Client: The target is a DprA winged helix domain-containing protein from Halogranum, possibly a single domain of it: MRNSRTPLSASAEEALDLLRPEIEATSTGLSRSTAESRLADREFTADDAAAVLTELLQKGYLYEVDGLLRLP

The starting binder is a nanobody: EVQLVESGGGLVQAGGSLRLSCAASGFTVSDYAMTWYRQAPGKEREWVAAIFVYFSPVYADSVKGRFTISRDNSKNTVYLQMNSLKPEDTAVYYCNVQFYSASGPDKEYWGQGTQVTVSS

Structure prediction before any mutation:
Amino acid sequence: MRNSRTPLSASAEEALDLLRPEIEATSTGLSRSTAESRLADREFTADDAAAVLTELLQKGYLYEVDGLLRLP
Amino acid sequence: EVQLVESGGGLVQAGGSLRLSCAASGFTVSDYAMTWYRQAPGKEREWVAAIFVYFSPVYADSVKGRFTISRDNSKNTVYLQMNSLKPEDTAVYYCNVQFYSASGPDKEYWGQGTQVTVSS
């Protein structure tokens, strides 16, 4: 019984679920600006979109390569 | 003050091995994602591998199965073990850490680089 993940806020968890299929559909990753646009389409404010992406990056649920977001 | 110092580069024949080190100060390597990049002459800097706090490391397709990233927390050091080296691996290798704040990407730190030269 081992939890290998730092807990996410509810909004960050929702954001990850929304972005995961699109990130998985690309071999190179998803730009931060595209990710913010997708979150805005799903009723995140600009500030909330930036905050949840920062949380995901800080906690290691996403990482960046050449400005593109990827799943570990 | 955050500093990263790479070492372990050198000249090696194709098929050989090298282990690069990235000694860190000013932060604890086990608390952050750490990344290796490389840059060959006349080319853009290329991402090579990353090590994470809670997830398995990831590798560029060009190095999968040959390179291994690891860390030794007692030495505050990240390693890149490079096996089955090819002339195409010739580059300056850099380690990197990117910090984040509530407003997005924050400070980014690079080492000075260590030269790896693979002769045929």

Where do they meet?

Consultant: The binder's CDR2 residues Phe52, Phe55 and Val58 cover a patch formed by target Gly60, Tyr61, Tyr63 and Pro72, while its Tyr54 reaches the target's N-terminal segment. CDR3 meets target Glu64 and the helix bearing Thr54, Leu57 and Gln58, and framework Trp47 rests on target Val65. Numbering is sequential along each chain, with no antibody scheme. All structures and binding changes here are computed predictions, not laboratory measurements. Each mutant is compared with the reference, the best design so far.

Client: Binder Val58 rests against target Tyr63 and Pro72. Would isoleucine in its place be a gain or a loss for binding?

Consultant: A predicted loss. The mutant has no reliable pose, so it is only an inference that the extra carbon fits poorly.

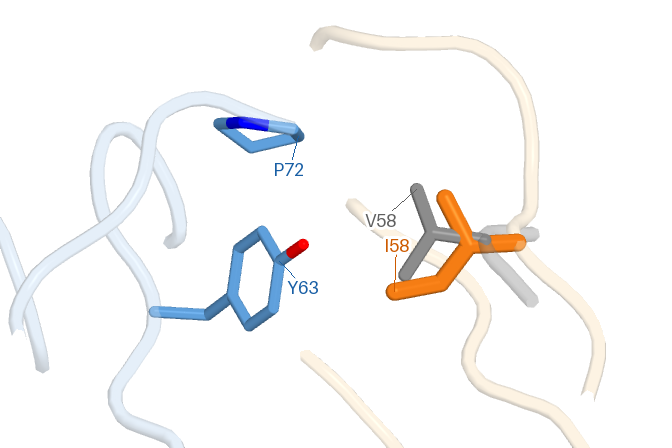
Isoleucine (orange) in place of binder Val58 (gray), with target Tyr63 and Pro72 (blue). Each close-up shows one of several predicted models, with close polar atoms joined by dashes; only those that persist from model to model count as bonds in the text.

Client: Binder Ala33, in CDR1, has no steady target contact. Does glutamine in its place weaken the interaction?

Consultant: No, the predicted interaction is essentially unaffected, and alanine stays. The placement is too uncertain to say what glutamine touches.

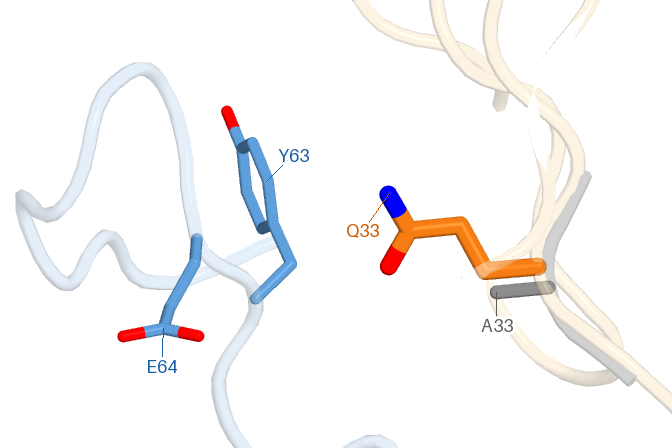
Glutamine in place of binder Ala33, with target Tyr63 and Glu64.

Client: Binder Tyr54 touches target Ser4 and hydrogen-bonds to Thr6. Is phenylalanine in its place a downgrade?

Consultant: No, essentially a lateral move in the prediction, and it is not kept. The ring lies against target Ser4 and Arg5 without the hydrogen bond, suggesting that the hydroxyl contributes little.

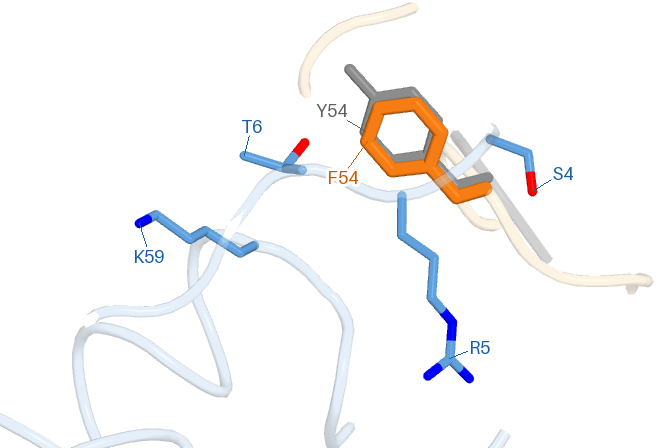
Phenylalanine in place of binder Tyr54, with target Ser4, Arg5 and Thr6.

Client: Suppose isoleucine stands in place of binder Phe55, which covers target Gly60, Tyr61 and Pro72. Is this a poorer binder?

Consultant: Yes, a poorer one is expected. No dependable pose emerges, though a side chain branching close to the backbone may suit this spot badly.

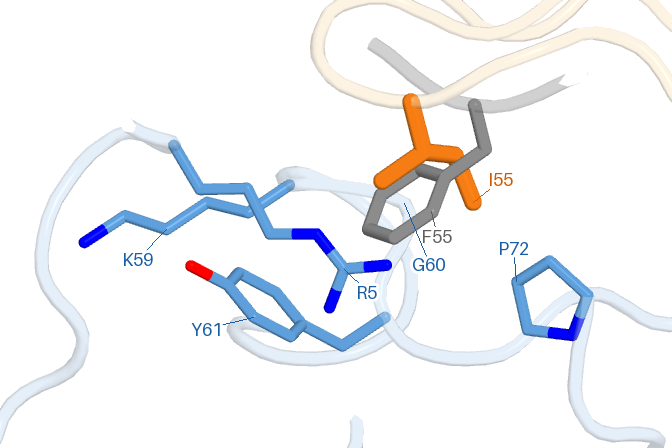
Isoleucine in place of binder Phe55, with target Gly60, Tyr61 and Pro72.

Client: Take tyrosine in place of binder Phe52, histidine in place of Tyr100 and alanine in place of Ser101. Phe52 contacts target Tyr63 and Pro72. Tyr100 lies on target Leu57 and Gln58, hydrogen-bonding to Glu64 and, through its backbone, to Gln58. Ser101 grazes target Thr54 and Gln58. Would these mutations strengthen the grip?

Consultant: No, they weaken the predicted grip. The pose is unresolved, and no single mutation can be blamed.

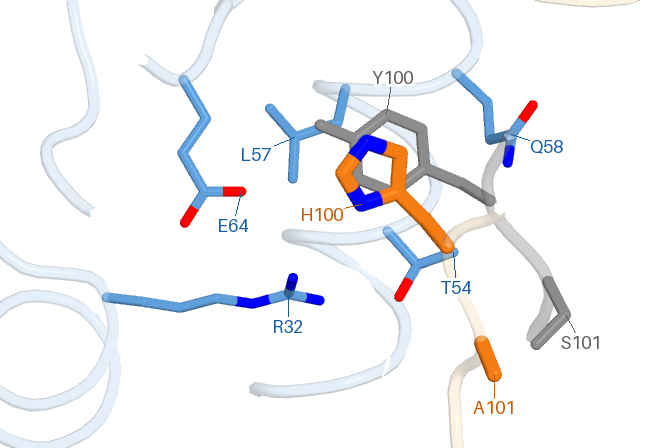
Histidine and alanine in place of binder Tyr100 and Ser101, with target Leu57, Gln58 and Glu64.

Client: What about histidine in place of binder Phe52, phenylalanine in place of Tyr54 and tryptophan in place of Phe55? The original rings span the target's Pro72 patch and N-terminal segment. Gain or loss?

Consultant: A computed loss, with no trustworthy pose. Phenylalanine at 54 is neutral alone, so suspicion falls on the other mutations or the combination.

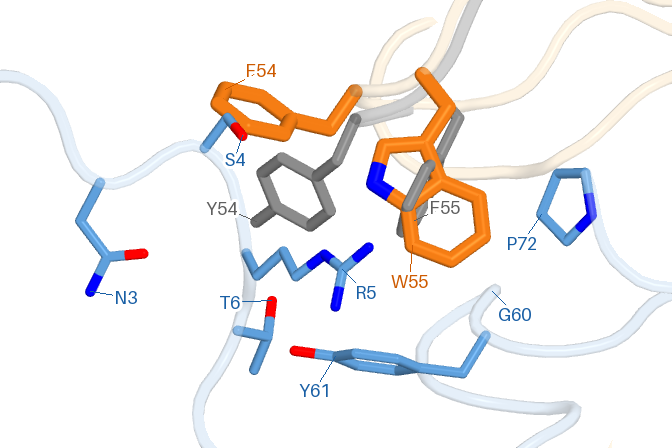
Tryptophan and phenylalanine in place of binder Phe55 and Tyr54, laid onto the reference pose, with target Thr6, Tyr61 and Pro72.

Client: Does glutamate in place of binder Phe55, the ring over target Gly60, Tyr61 and Pro72, weaken the interaction?

Consultant: No, modelled binding hardly changes, and phenylalanine stays. A ring is apparently not essential here, but without a settled pose, contacts cannot explain why glutamate is tolerated and isoleucine is not.

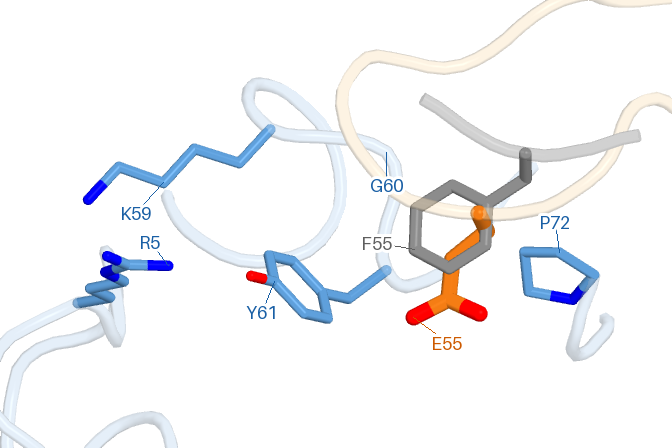
Glutamate in place of binder Phe55, with target Arg5, Lys59 and Tyr61.

Client: Consider valine in place of binder Phe52, isoleucine in place of Tyr54 and arginine in place of Ser101. On the target, the first position meets Tyr63 and Pro72, the second Ser4 and Thr6, and the third brushes Thr54 and Gln58. Is this a downgrade?

Consultant: Yes, a predicted downgrade. The binder cannot be placed with confidence, and the three effects cannot be separated.

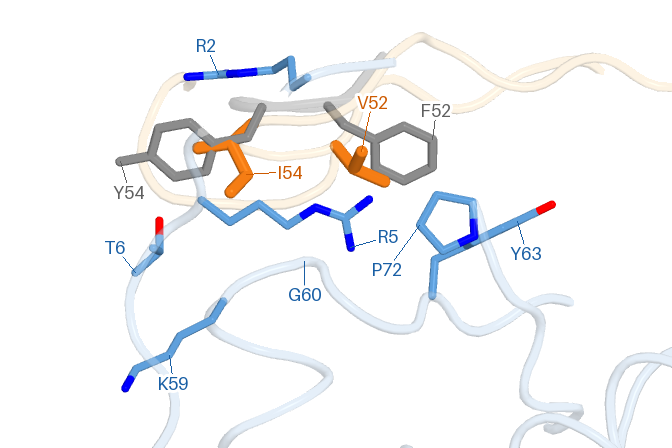
Isoleucine and valine in place of binder Tyr54 and Phe52, with target Thr6, Tyr63 and Pro72.

Client: Suppose leucine sits in place of binder Tyr100, which engages target Leu57, Gln58 and Glu64. Does the binder become poorer?

Consultant: Yes, by the prediction. Its new contacts are uncertain, but a purely hydrophobic side chain may be a poor match for this partly charged surface.

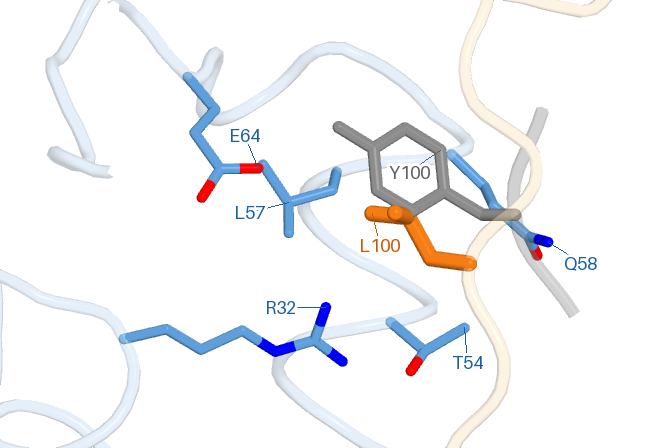
Leucine in place of binder Tyr100, with target Leu57, Gln58 and Glu64.

Client: Would threonine in place of binder Tyr54, which contacts target Ser4 and Thr6, strengthen the grip?

Consultant: No, the computed grip weakens, and no clear pose appears. Threonine keeps a hydroxyl but may be too short to reach the target's N-terminal segment.

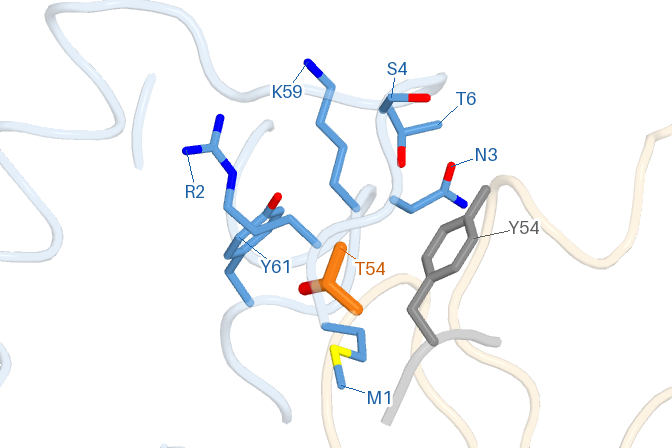
Threonine in place of binder Tyr54, with target Ser4, Thr6 and Lys59.

Client: Now take asparagine in place of binder Tyr54, alanine in place of Tyr100 and serine in place of Gly104. The tyrosines hydrogen-bond to target Thr6 and Glu64 respectively, and the glycine's backbone to target Thr54. Is that a gain or a loss?

Consultant: A loss is predicted. Shortening both tyrosines could remove useful packing, but the pose is doubtful and the glycine mutation may also matter.

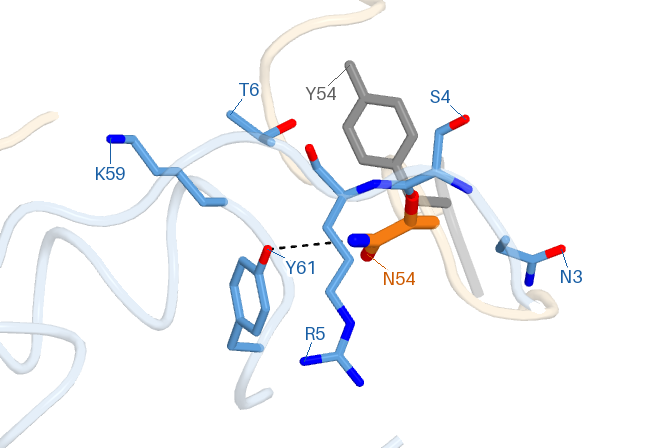
Asparagine in place of binder Tyr54, with target Ser4, Arg5 and Thr6.

Client: Binder Gln98, in CDR3, makes no consistent target contact. Does lysine in its place weaken the interaction?

Consultant: No, the predicted interaction tightens greatly, and this mutant replaces the starting design as the reference. Lys98 forms a salt bridge with target Glu64, which probably outweighs sitting near the target's positive Arg32. The pose shifts: binder Trp47 gains contact with target Tyr63, binder Tyr54 with target Thr6, and binder Ala102 with target Ala51. Binder Tyr100 loses its hydrogen bond to Glu64.

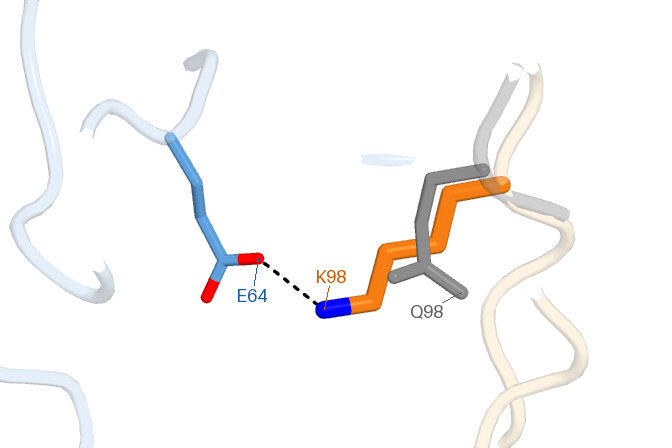
Lysine in place of binder Gln98, with target Glu64.

Client: Should methionine in place of binder Phe52, which leans on target Tyr63 and Pro72, be considered a downgrade?

Consultant: No, it is a computed sideways step, and is not carried forward. Methionine touches the same residues, and binder Tyr100 regains its bond to target Glu64. A flexible hydrophobic chain seems to serve as well as the ring.

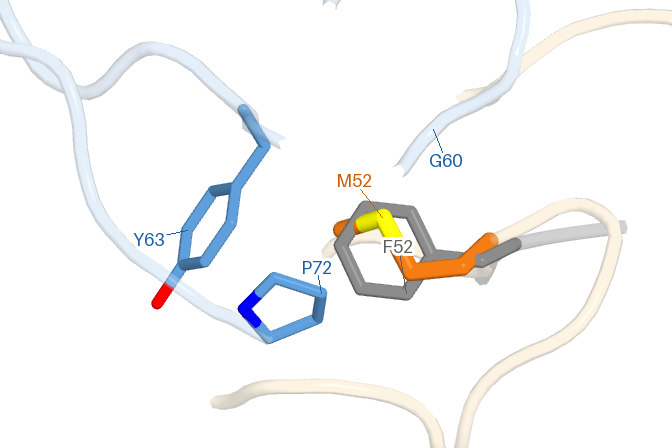
Methionine in place of binder Phe52, with target Gly60, Tyr63 and Pro72.

Client: In the reference, binder Tyr100 touches target Leu57 and bonds through its backbone to Gln58. With arginine in its place, would the binder be poorer?

Consultant: Yes, it is predicted to be far poorer. There is no credible pose, but another positive charge near binder Lys98 and target Arg32 could well be repelled.

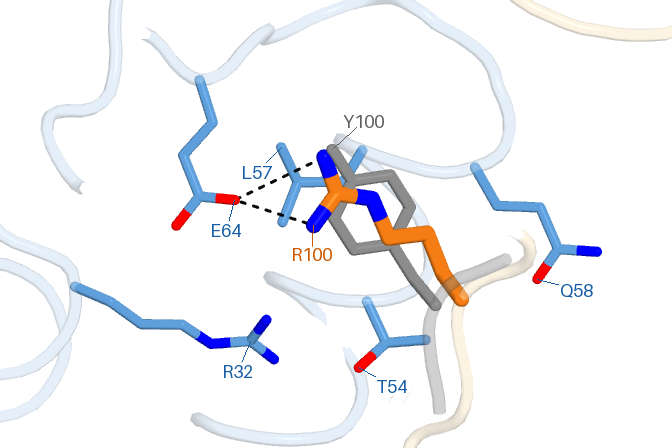
Arginine in place of binder Tyr100, with target Arg32, Leu57 and Glu64.

Client: Binder Ala33 still has no steady contact. Would glutamine in its place strengthen this reference's grip?

Consultant: Yes, modelled binding strengthens, and Gln33 joins Lys98 in the reference. It only skims target Leu57, Leu62 and Tyr63, while binder Tyr54 stops packing against target Thr6, so the contacts explain little. The same mutation is neutral in the starting design, which suggests that its value depends on the pose that comes with Lys98.

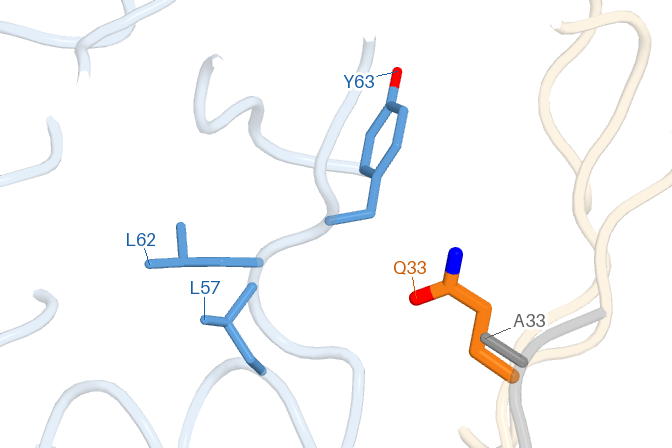
Glutamine in place of binder Ala33, with target Leu57, Leu62 and Tyr63.

Client: Binder Tyr100 now rests on target Leu57 and hydrogen-bonds to Glu64. Would phenylalanine in its place be a gain or a loss?

Consultant: A large predicted loss. The ring contacts target Leu57 and Glu64 but cannot donate the hydrogen bond. Binder Gln33 gains a bond to Glu64's backbone, and binder Ser101 a backbone bond to target Arg32. However, binder Asp106 approaches the similarly charged Glu64, and binder Phe52 and Ala102 lose target Pro72 and Ala51 respectively. The likely lesson is that position 100 needs a polar group among these charges.

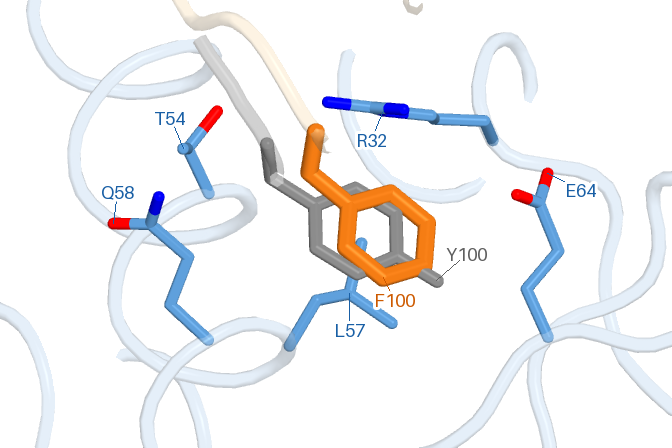
Phenylalanine in place of binder Tyr100, with target Arg32, Leu57 and Glu64.

Client: Consider valine in place of binder Phe52, glutamine in place of Tyr54 and glycine in place of Ser56. Phe52 contacts target Tyr63 and Pro72, Tyr54 now lies against target Pro7 and Tyr61, and Ser56 has no stable contact. Do these weaken the interaction?

Consultant: No, it is predicted to tighten greatly, and all three enter the reference. Val52 sits against target Gly60 and Tyr63. Gln54 lies along target Arg5, Thr6 and Lys59, hydrogen-bonding to the backbones of the latter two, while Gly56 makes no steady contact. Binder Val53 also picks up target Lys59, and binder Phe55 target Arg5. A long, flexible amide suits exposed backbone, and glycine may help the loop adjust, but no mutant isolates any one contribution.

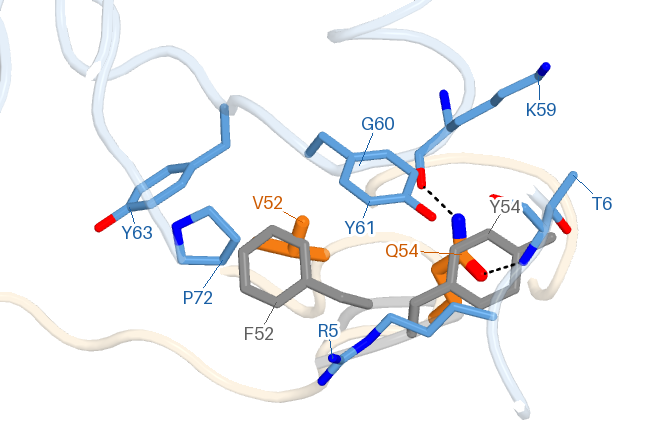
Glutamine and valine in place of binder Tyr54 and Phe52, with target Arg5, Thr6, Lys59, Gly60 and Tyr63.

Client: Is leucine in place of binder Val53, which touches target Lys59, a downgrade?

Consultant: Yes, a computed downgrade, so valine stays. Leucine still touches Lys59, but binder Gln54 no longer packs against that residue. Gln54 gains a hydrogen bond to target Thr6 and binder Val52 reaches target Pro72, so the contacts are mixed. The larger side chain may nudge the loop out of its better fit.

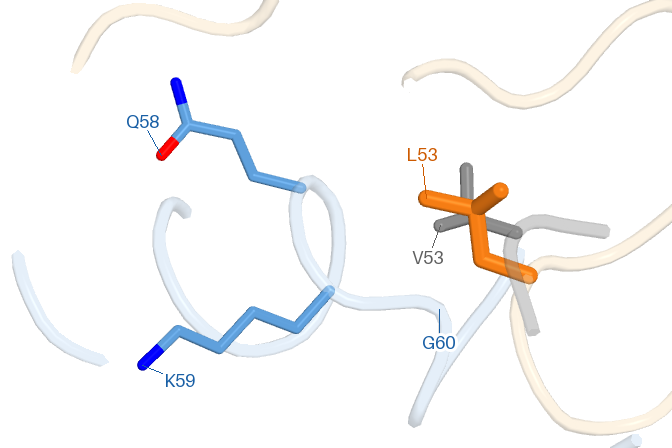
Leucine in place of binder Val53, with target Gln58, Lys59 and Gly60.

Client: Binder Tyr100 lies against target Leu57 and Glu64, hydrogen-bonding to Glu64 and, by its backbone, to Gln58. Suppose aspartate takes its place. Is the binder poorer?

Consultant: No, it is expected to be about as good, and tyrosine stays. Asp100 keeps the Leu57 contact and the Gln58 bond, and forms a salt bridge with target Arg32. That may offset its closeness to the target's negative Glu64. Elsewhere, binder Trp47 loses target Tyr63, binder Val52 gains target Pro72, and binder Gln54 trades its hold on target Lys59 for another bond to Thr6.

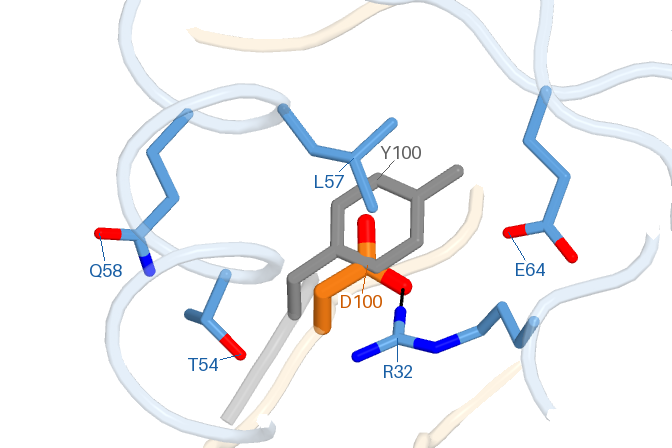
Aspartate in place of binder Tyr100, with target Arg32, Leu57, Gln58 and Glu64.

Client: Which design is best overall?

Consultant: The one carrying Gln33, Val52, Gln54, Gly56 and Lys98. Its predicted binding is far better than the starting design's, and its interface is modelled with confidence. Its sequence is: EVQLVESGGGLVQAGGSLRLSCAASGFTVSDYQMTWYRQAPGKEREWVAAIVVQFGPVYADSVKGRFTISRDNSKNTVYLQMNSLKPEDTAVYYCNVKFYSASGPDKEYWGQGTQVTVSS

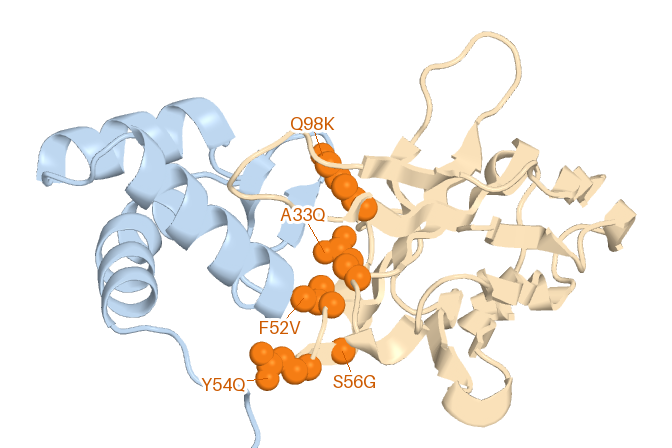
The whole final complex, with the target pale blue, the binder pale orange and side chains that differ from the start as orange spheres.

Client: So what does this target want from a binder?

Consultant: The predictions favor matching its charges from CDR3, with binder Lys98 against target Glu64 and binder Asp106 against target Arg32. Binder position 100 does best touching target Leu57 while offering a polar partner to one of those charges. Tyrosine does so, as does aspartate in the final setting, whereas leucine and especially phenylalanine and arginine are best avoided.

In CDR2, they favor hydrophobic cover for target Gly60, Tyr61, Tyr63 and Pro72, supplied by binder Val52, Phe55 and Val58 with framework Trp47. Position 52 need not be aromatic. Binder Gln54, bonded to the backbone of target Thr6 and Lys59, is favored as a set with Val52 and Gly56. They disfavor threonine at binder position 54, isoleucine at 55, and enlarging Val53 to leucine or Val58 to isoleucine. Finally, they favor binder Gln33 only once Lys98 is present, so a neutral mutation at the edge of this site deserves another look when the pose shifts.